Biochemist: The target is an RNA polymerase sigma-70 region 4 domain-containing protein from Flavobacteriales: MKEKLIMDAVDVHAVTHYSIGHCRRILRKIKSLKSKLKHQKVTVEEVSEYLGISSEQIRNVLQKTG

The starting nanobody is: QVQLQESGGGLVQPGGSLRLSCAASGFTLDDYPFSWVRQAPGEGREWVSSILDHGGVTHYADSVKGRFTIARDNVKNTLYLLMDSLKSDDTAVYYCARISYSGGGLSKSWGQGTQVTVSS

Modelled complex:
């Protein structure tokens, strides 16, 4: 129901099927690419840009697994 | 240099099929995620499908699910989009795109595109 805005490693795993460790590295890489501070979070849109999958599809996957 | 060249477009009738190809040179195809995007006249680019590195997990826009199939042939270093049950709304220039994370930045490489026209 609610639109997800922020992704954690479990969310990235749901979209990619990569290991949780790999998903954590992806999130760290996105933060580095976006010059984020360590407490700042990674958005669905940022993962979309990194993976080349639309934000709509990412949200669709996360709703089904939610 | 990284190069992508799309081909396989053409004119088809509704209900027809096409296979688009994206030949890659200058890099190994399976090391990167890939996407097909399309652009209809007077519109922005629309994401169609993606295939991830490692294991080849695939994703599709709702508008093409069940009709289109993305595939990768690592021997030929070529990405494909198999399109079935084509509709007039599928008329567009289709591009393949690679996402790269080199040099401390995110960049996208794409080809010149291939025209698909679906008309009765």
């Amino acid at each position: 129901m609610k639109e997800k805005l922020i992704m954690d490693a479990v969310d990235v795993h749901a979209v990619t099927h990569y290991s949780i460790g790999h998903c954590r590295r992806i999130l760290r890489k996105i933060k580095s690419l976006k010059s984020k501070l360590k407490h700042q979070k990674v958005t669905v849109e940022e993962v979309s840009e990194y993976l080349g999958i639309s934000s709509e599809q990412i949200r669709n996957v996360l709703q089904k697994t939610g | 240099q990284v190069q992508l060249q799309e081909s396989g477009g053409g004119l088809v009738q509704p209900g027809g099929s096409l296979r688009l190809s994206c030949a890659a040179s200058g890099f190994t195809l399976d090391d990167y995620p890939f996407s097909w995007v399309r652009q209809a006249p007077g519109e922005g680019r629309e994401w169609v499908s993606s295939i991830l590195d490692h294991g080849g997990v695939t994703h599709y826009a709702d508008s093409v699910k069940g009709r289109f199939t993305i595939a990768r042939d690592n021997v030929k270093n070529t990405l494909y989009l198999l399109m079935d049950s084509l509709k007039s709304d599928d008329t567009a220039v289709y591009y393949c795109a690679r996402i790269s994370y080199s040099g401390g930045g995110l960049s996208k490489s794409w080809g010149q595109g291939t025209q698909v026209t679906v008309s009765s």

Structural biologist: Nothing here is measured; all structures and outcomes are computed predictions.

Biochemist: Numbering sequentially, binder Ser50 hydrogen-bonds to the target's Gly52 backbone, while binder His59 hydrogen-bonds to the Val15 backbone and Gln57, packing against both and Ile53. What does S50L+H59Y do to binding?

Structural biologist: Predicted strength falls sharply, and no reliable pose emerges. Leucine lacks serine's hydroxyl and tyrosine is bulkier than histidine, so either change could be responsible.

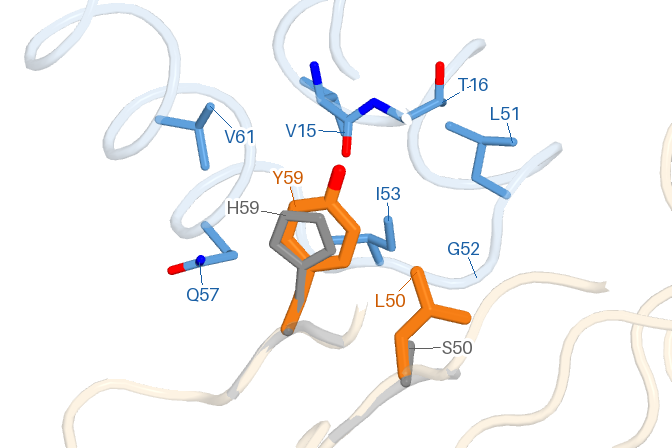
S50L+H59Y overlaid on the earlier pose near target Val15, Gly52 and Gln57, with old side chains gray, new ones orange and target residues blue. Only one of the repeated predictions is pictured each time, with dashes for its possible hydrogen bonds; the text goes by what most predictions agree on, which may be fewer bonds.

Biochemist: Leu106 in CDR3 rests against target Glu49. Does L106I improve, impair or maintain binding?

Structural biologist: It likely improves it, and this design becomes the incumbent, the base for further changes. Ile106 keeps Glu49 and adds target Leu33 and Tyr50, suggesting that its branching fits this helical surface better.

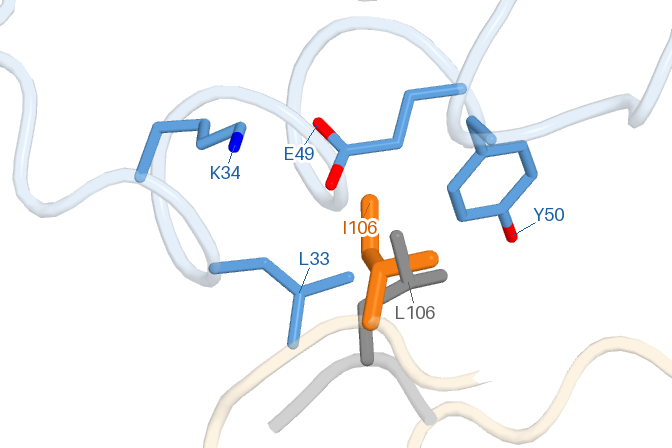
L106I beside target Leu33, Glu49 and Tyr50.

Biochemist: How does H59Y look alone, at the histidine meeting target Val15, Ile53 and Gln57?

Structural biologist: Poor; modelled binding deteriorates greatly. Tyrosine keeps the packing and the Val15 bond, but Gln57 loses its hydrogen bonds to both this position and binder Lys65. The larger ring probably disrupts that polar network.

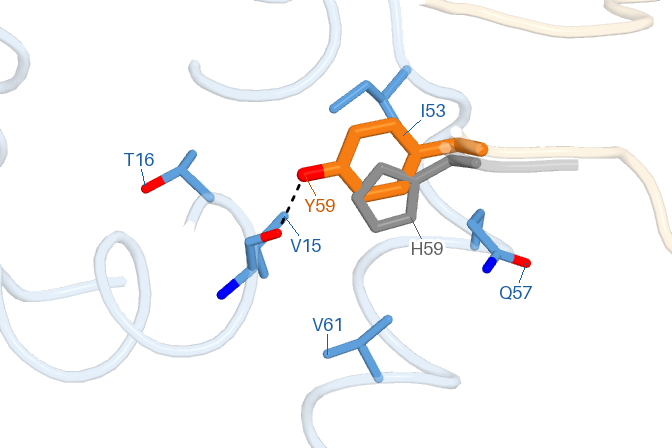
H59Y among target Val15, Ile53 and Gln57.

Biochemist: H59Y+I106V also shortens the isoleucine touching target Leu33, Glu49 and Tyr50. What is the impact?

Structural biologist: Computed binding drops steeply, with no dependable placement. Tyrosine is already costly alone, so valine's share is unclear.

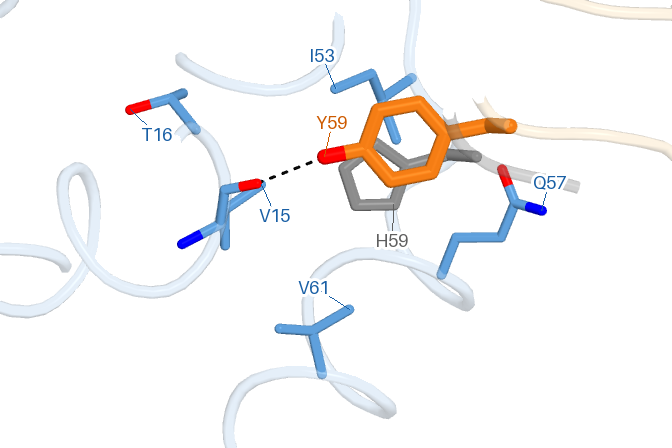
H59Y with target Val15, Thr16, Ile53 and Gln57.

Biochemist: Ile99 in CDR3 grazes target Glu49, Tyr50, Leu51 and Gly52. What is your estimate for I99T?

Structural biologist: Binding is expected to hold about level, and the incumbent stays. Threonine brushes the same residues except Leu51, so there seems to be little packing to lose.

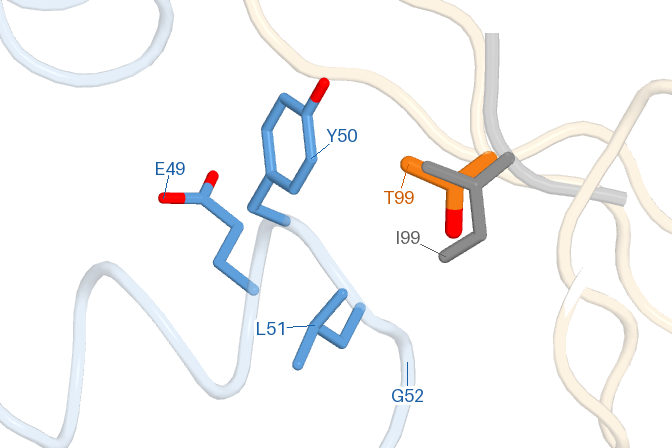
I99T near target Glu49, Tyr50, Leu51 and Gly52.

Biochemist: Binder Leu52 nestles against target Thr16, Tyr18, Leu51 and Ile53. Binder Tyr101 lies on Leu33 and Tyr50, hydrogen-bonding to the latter's backbone. How does L52M+Y101R look?

Structural biologist: Much weaker in the prediction, with the pose unresolved. Two flexible side chains, one charged, may suit these largely nonpolar patches badly, though their effects cannot be separated.

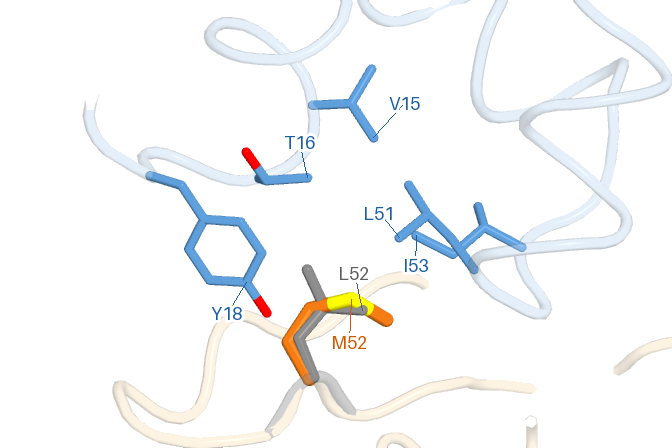
L52M overlaid on the earlier pose near target Thr16, Tyr18, Leu51 and Ile53.

Biochemist: What does L52Y alone do, replacing the leucine in that same patch?

Structural biologist: Predicted binding decreases greatly. There is no trustworthy pose to inspect, but the space beside target Leu51 and Ile53 may be too tight for an aromatic ring.

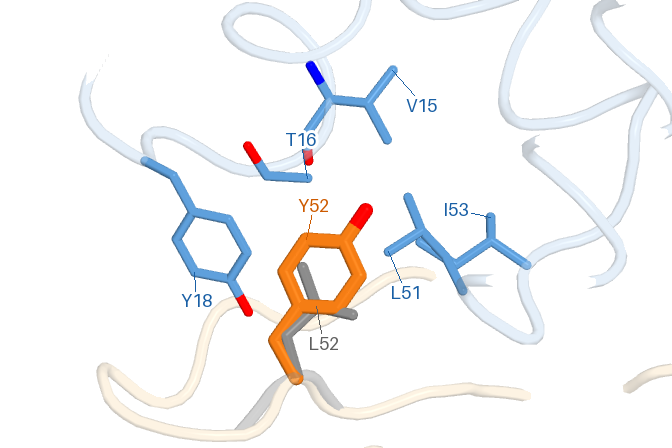
L52Y overlaid on the earlier pose near target Tyr18, Leu51 and Ile53.

Biochemist: Binder His59 bridges target Val15 and Gln57, and Gly104 in CDR3 just reaches target Leu33. Would H59V+G104W help, hurt or neither?

Structural biologist: It likely hurts badly, leaving the binder's placement uncertain. Valine cannot form histidine's side-chain hydrogen bonds, and tryptophan could crowd the loop; either might explain it.

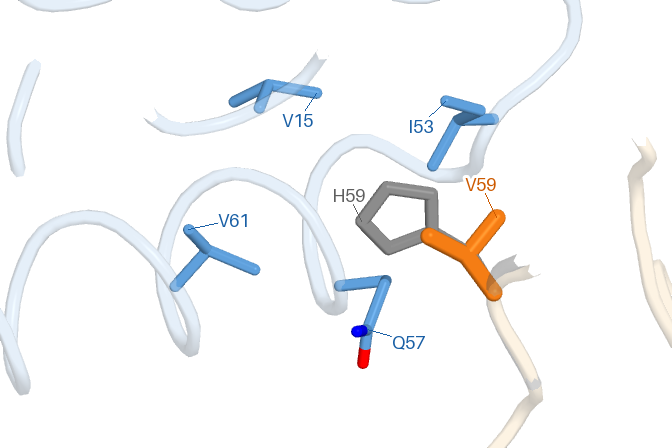
H59V overlaid on the earlier pose near target Val15, Ile53 and Gln57.

Biochemist: Asp53 in CDR2 hydrogen-bonds to target Tyr18. How does D53P look?

Structural biologist: Promising: predicted binding improves, making this the incumbent. Pro53 bonds to Tyr18 through its own backbone, and binder Pro33 now presses on target Leu51. Proline may steady the loop in a suitable shape.

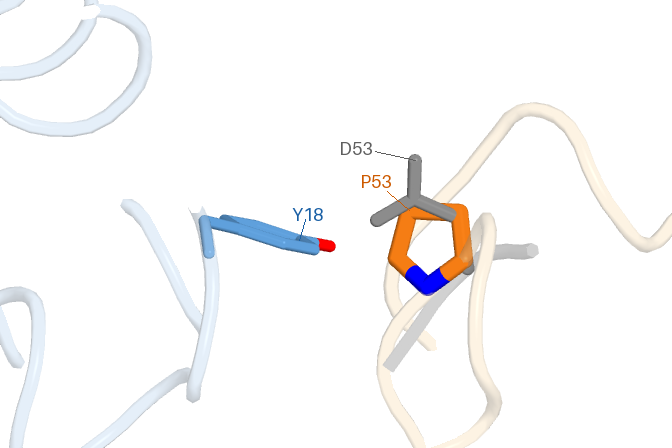
D53P beside target Tyr18.

Biochemist: With binder Pro33 on target Leu51, and binder His54 skimming Tyr18, what is the impact of P33N+H54F?

Structural biologist: Modelled strength decreases sharply. Yet Asn33 keeps the packing and adds hydrogen bonds to the target's Tyr50 and Leu51 backbones, while Phe54 grazes Tyr18 and His22. These contacts do not explain the loss.

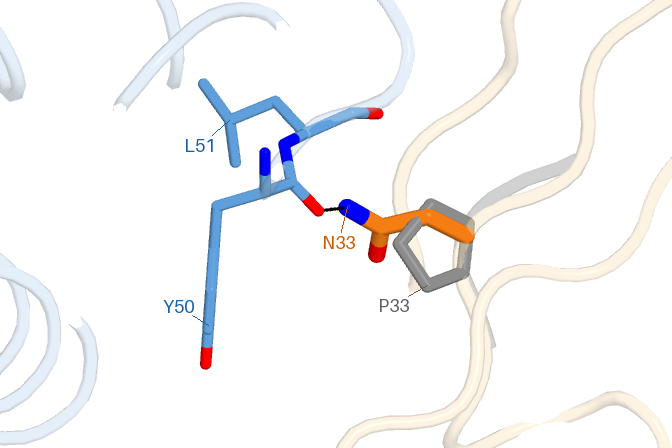
P33N beside target Tyr50 and Leu51.

Biochemist: Binder Leu52 now contacts target Thr16, Leu51 and Ile53. Your estimate for L52E?

Structural biologist: It likely impairs binding severely, and no convincing complex forms in the model. Burying a carboxylate against hydrophobic side chains is probably too costly.

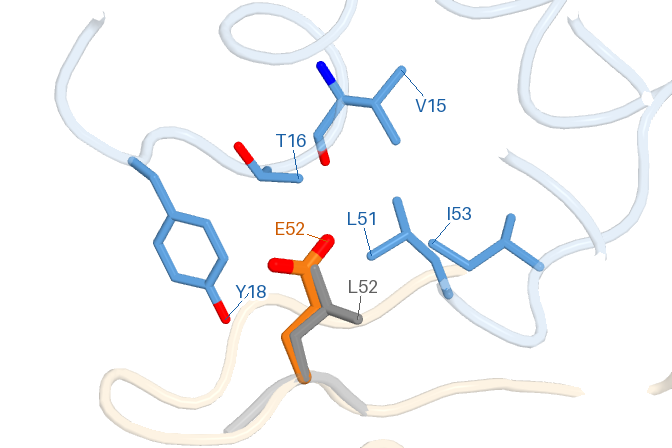
L52E overlaid on the earlier pose near target Thr16, Leu51 and Ile53.

Biochemist: Phe34 in CDR1 has no consistent target contact, and binder Ile99 now leans on target Gly52. How does F34M+I99T look?

Structural biologist: Favorable: computed binding improves, and both changes enter the incumbent. Met34 makes no steady contact either, and Thr99 only brushes target Glu49, Tyr50 and Gly52, so contacts offer no explanation. Met34 might adjust packing inside the nanobody, but it is never tried alone.

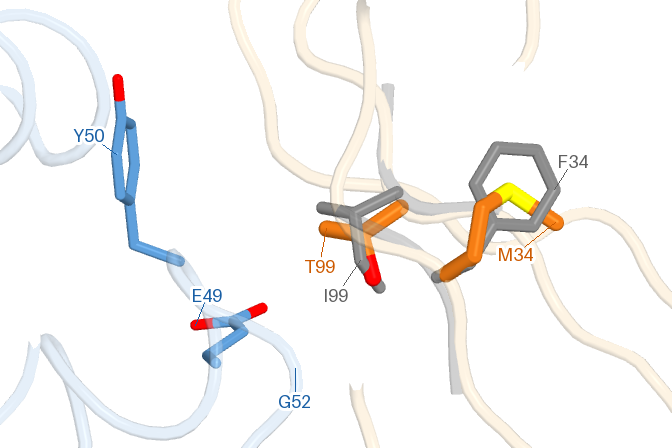
F34M+I99T with target Glu49, Tyr50 and Gly52.

Biochemist: Given that threonine's light touch on those target residues, what does T99F do?

Structural biologist: Predicted strength falls a long way, although Phe99 packs against target Gly52. The ring may be too bulky for a site that accepts isoleucine or threonine.

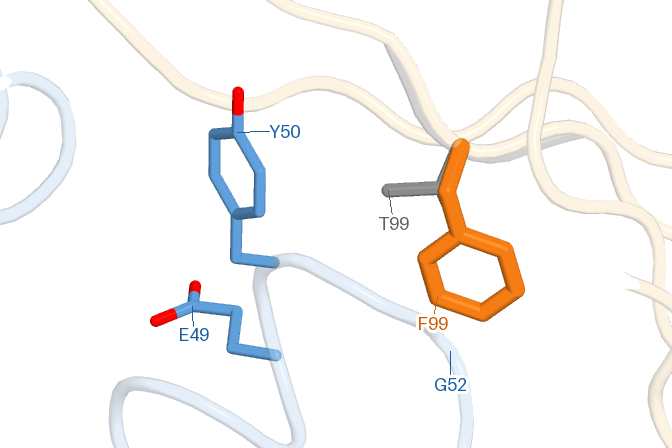
T99F near target Glu49, Tyr50 and Gly52.

Biochemist: Ser35 in CDR1 hydrogen-bonds to the target's Gly52 backbone. Does S35Y improve, impair or maintain binding?

Structural biologist: Expect a large impairment. Tyrosine trades that bond for packing on Gly52. Binder Leu52 gains target Tyr18 but loses Ile53, and binder Lys65 loses its bond to Gln57, suggesting that the added bulk shifts the interface.

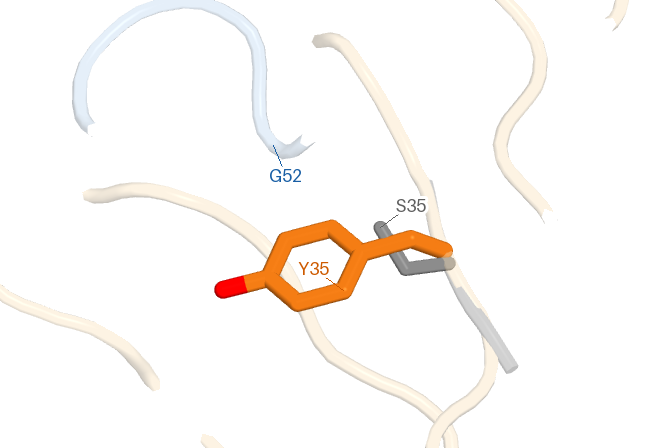
S35Y beside target Gly52.

Biochemist: Binder Pro53 bonds through its backbone to target Tyr18, and binder Thr99 skims Glu49, Tyr50 and Gly52. How does P53Q+T99A look?

Structural biologist: Poor; predicted binding is far weaker. Gln53 keeps the backbone bond and adds a side-chain bond and packing with Tyr18, which binder Leu52 also contacts. Ala99 no longer reaches Gly52. Losing proline's rigidity or threonine's fit may outweigh the added contacts.

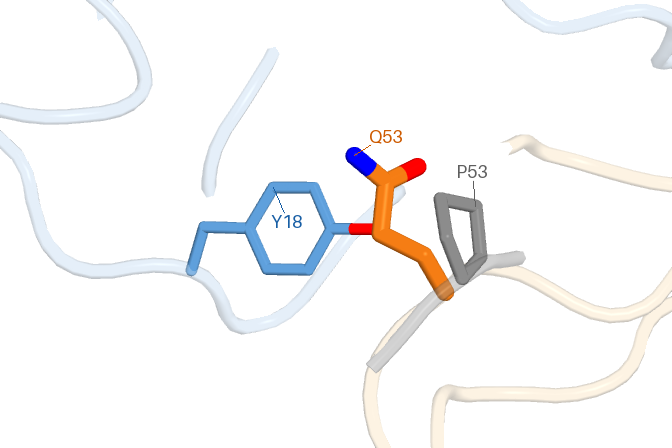
P53Q beside target Tyr18.

Biochemist: Binder Gly104 makes only glancing contact with target Leu33. What is the impact of G104V?

Structural biologist: Modelled binding decreases steeply, without a settled pose. CDR3 may need glycine's small size or backbone freedom, which would also fit the design containing G104W.

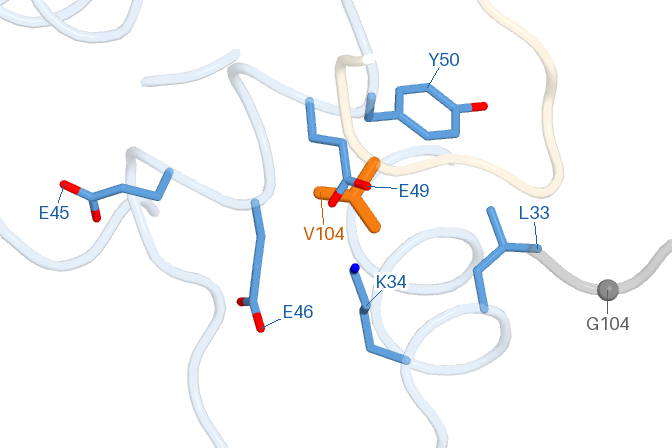
G104V overlaid on the earlier pose near target Leu33, Lys34, Glu49 and Tyr50.

Biochemist: Which design is best overall?

Structural biologist: The one carrying F34M+D53P+I99T+L106I, with a confidently modelled interface and far better predicted binding than the start: QVQLQESGGGLVQPGGSLRLSCAASGFTLDDYPMSWVRQAPGEGREWVSSILPHGGVTHYADSVKGRFTIARDNVKNTLYLLMDSLKSDDTAVYYCARTSYSGGGISKSWGQGTQVTVSS

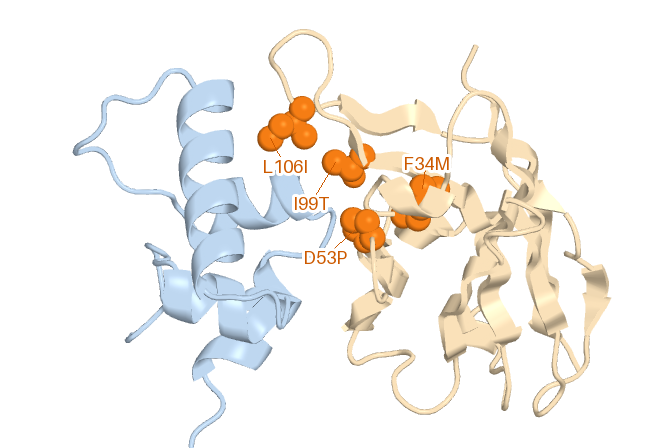
The final complex, with the target pale blue, the binder pale orange and the F34M+D53P+I99T+L106I side chains as orange spheres.

Biochemist: What does this target want from a binder?

Structural biologist: The predictions favor hydrogen bonds to the target's Gly52 backbone from the binder's small Ser35 and Ser50 and its framework Trp47. They favor histidine at binder position 59, linking target Val15 and Gln57, with binder Lys65 also bonding to Gln57.

Around these bonds, they prefer closely fitted nonpolar packing: binder Leu52 against target Thr16, Leu51 and Ile53, binder Pro33 on Leu51, and binder Tyr101 and Ile106 over Leu33 and Tyr50. In the binder's loops, they favor Pro53, Gly104, and Met34 paired with Thr99.

They argue against aromatic replacements at binder positions 35, 52, 59 and 99, a negative charge at 52, and added bulk at 104. Extra contacts alone are a poor guide, since some designs gain hydrogen bonds and are still predicted to bind far more weakly.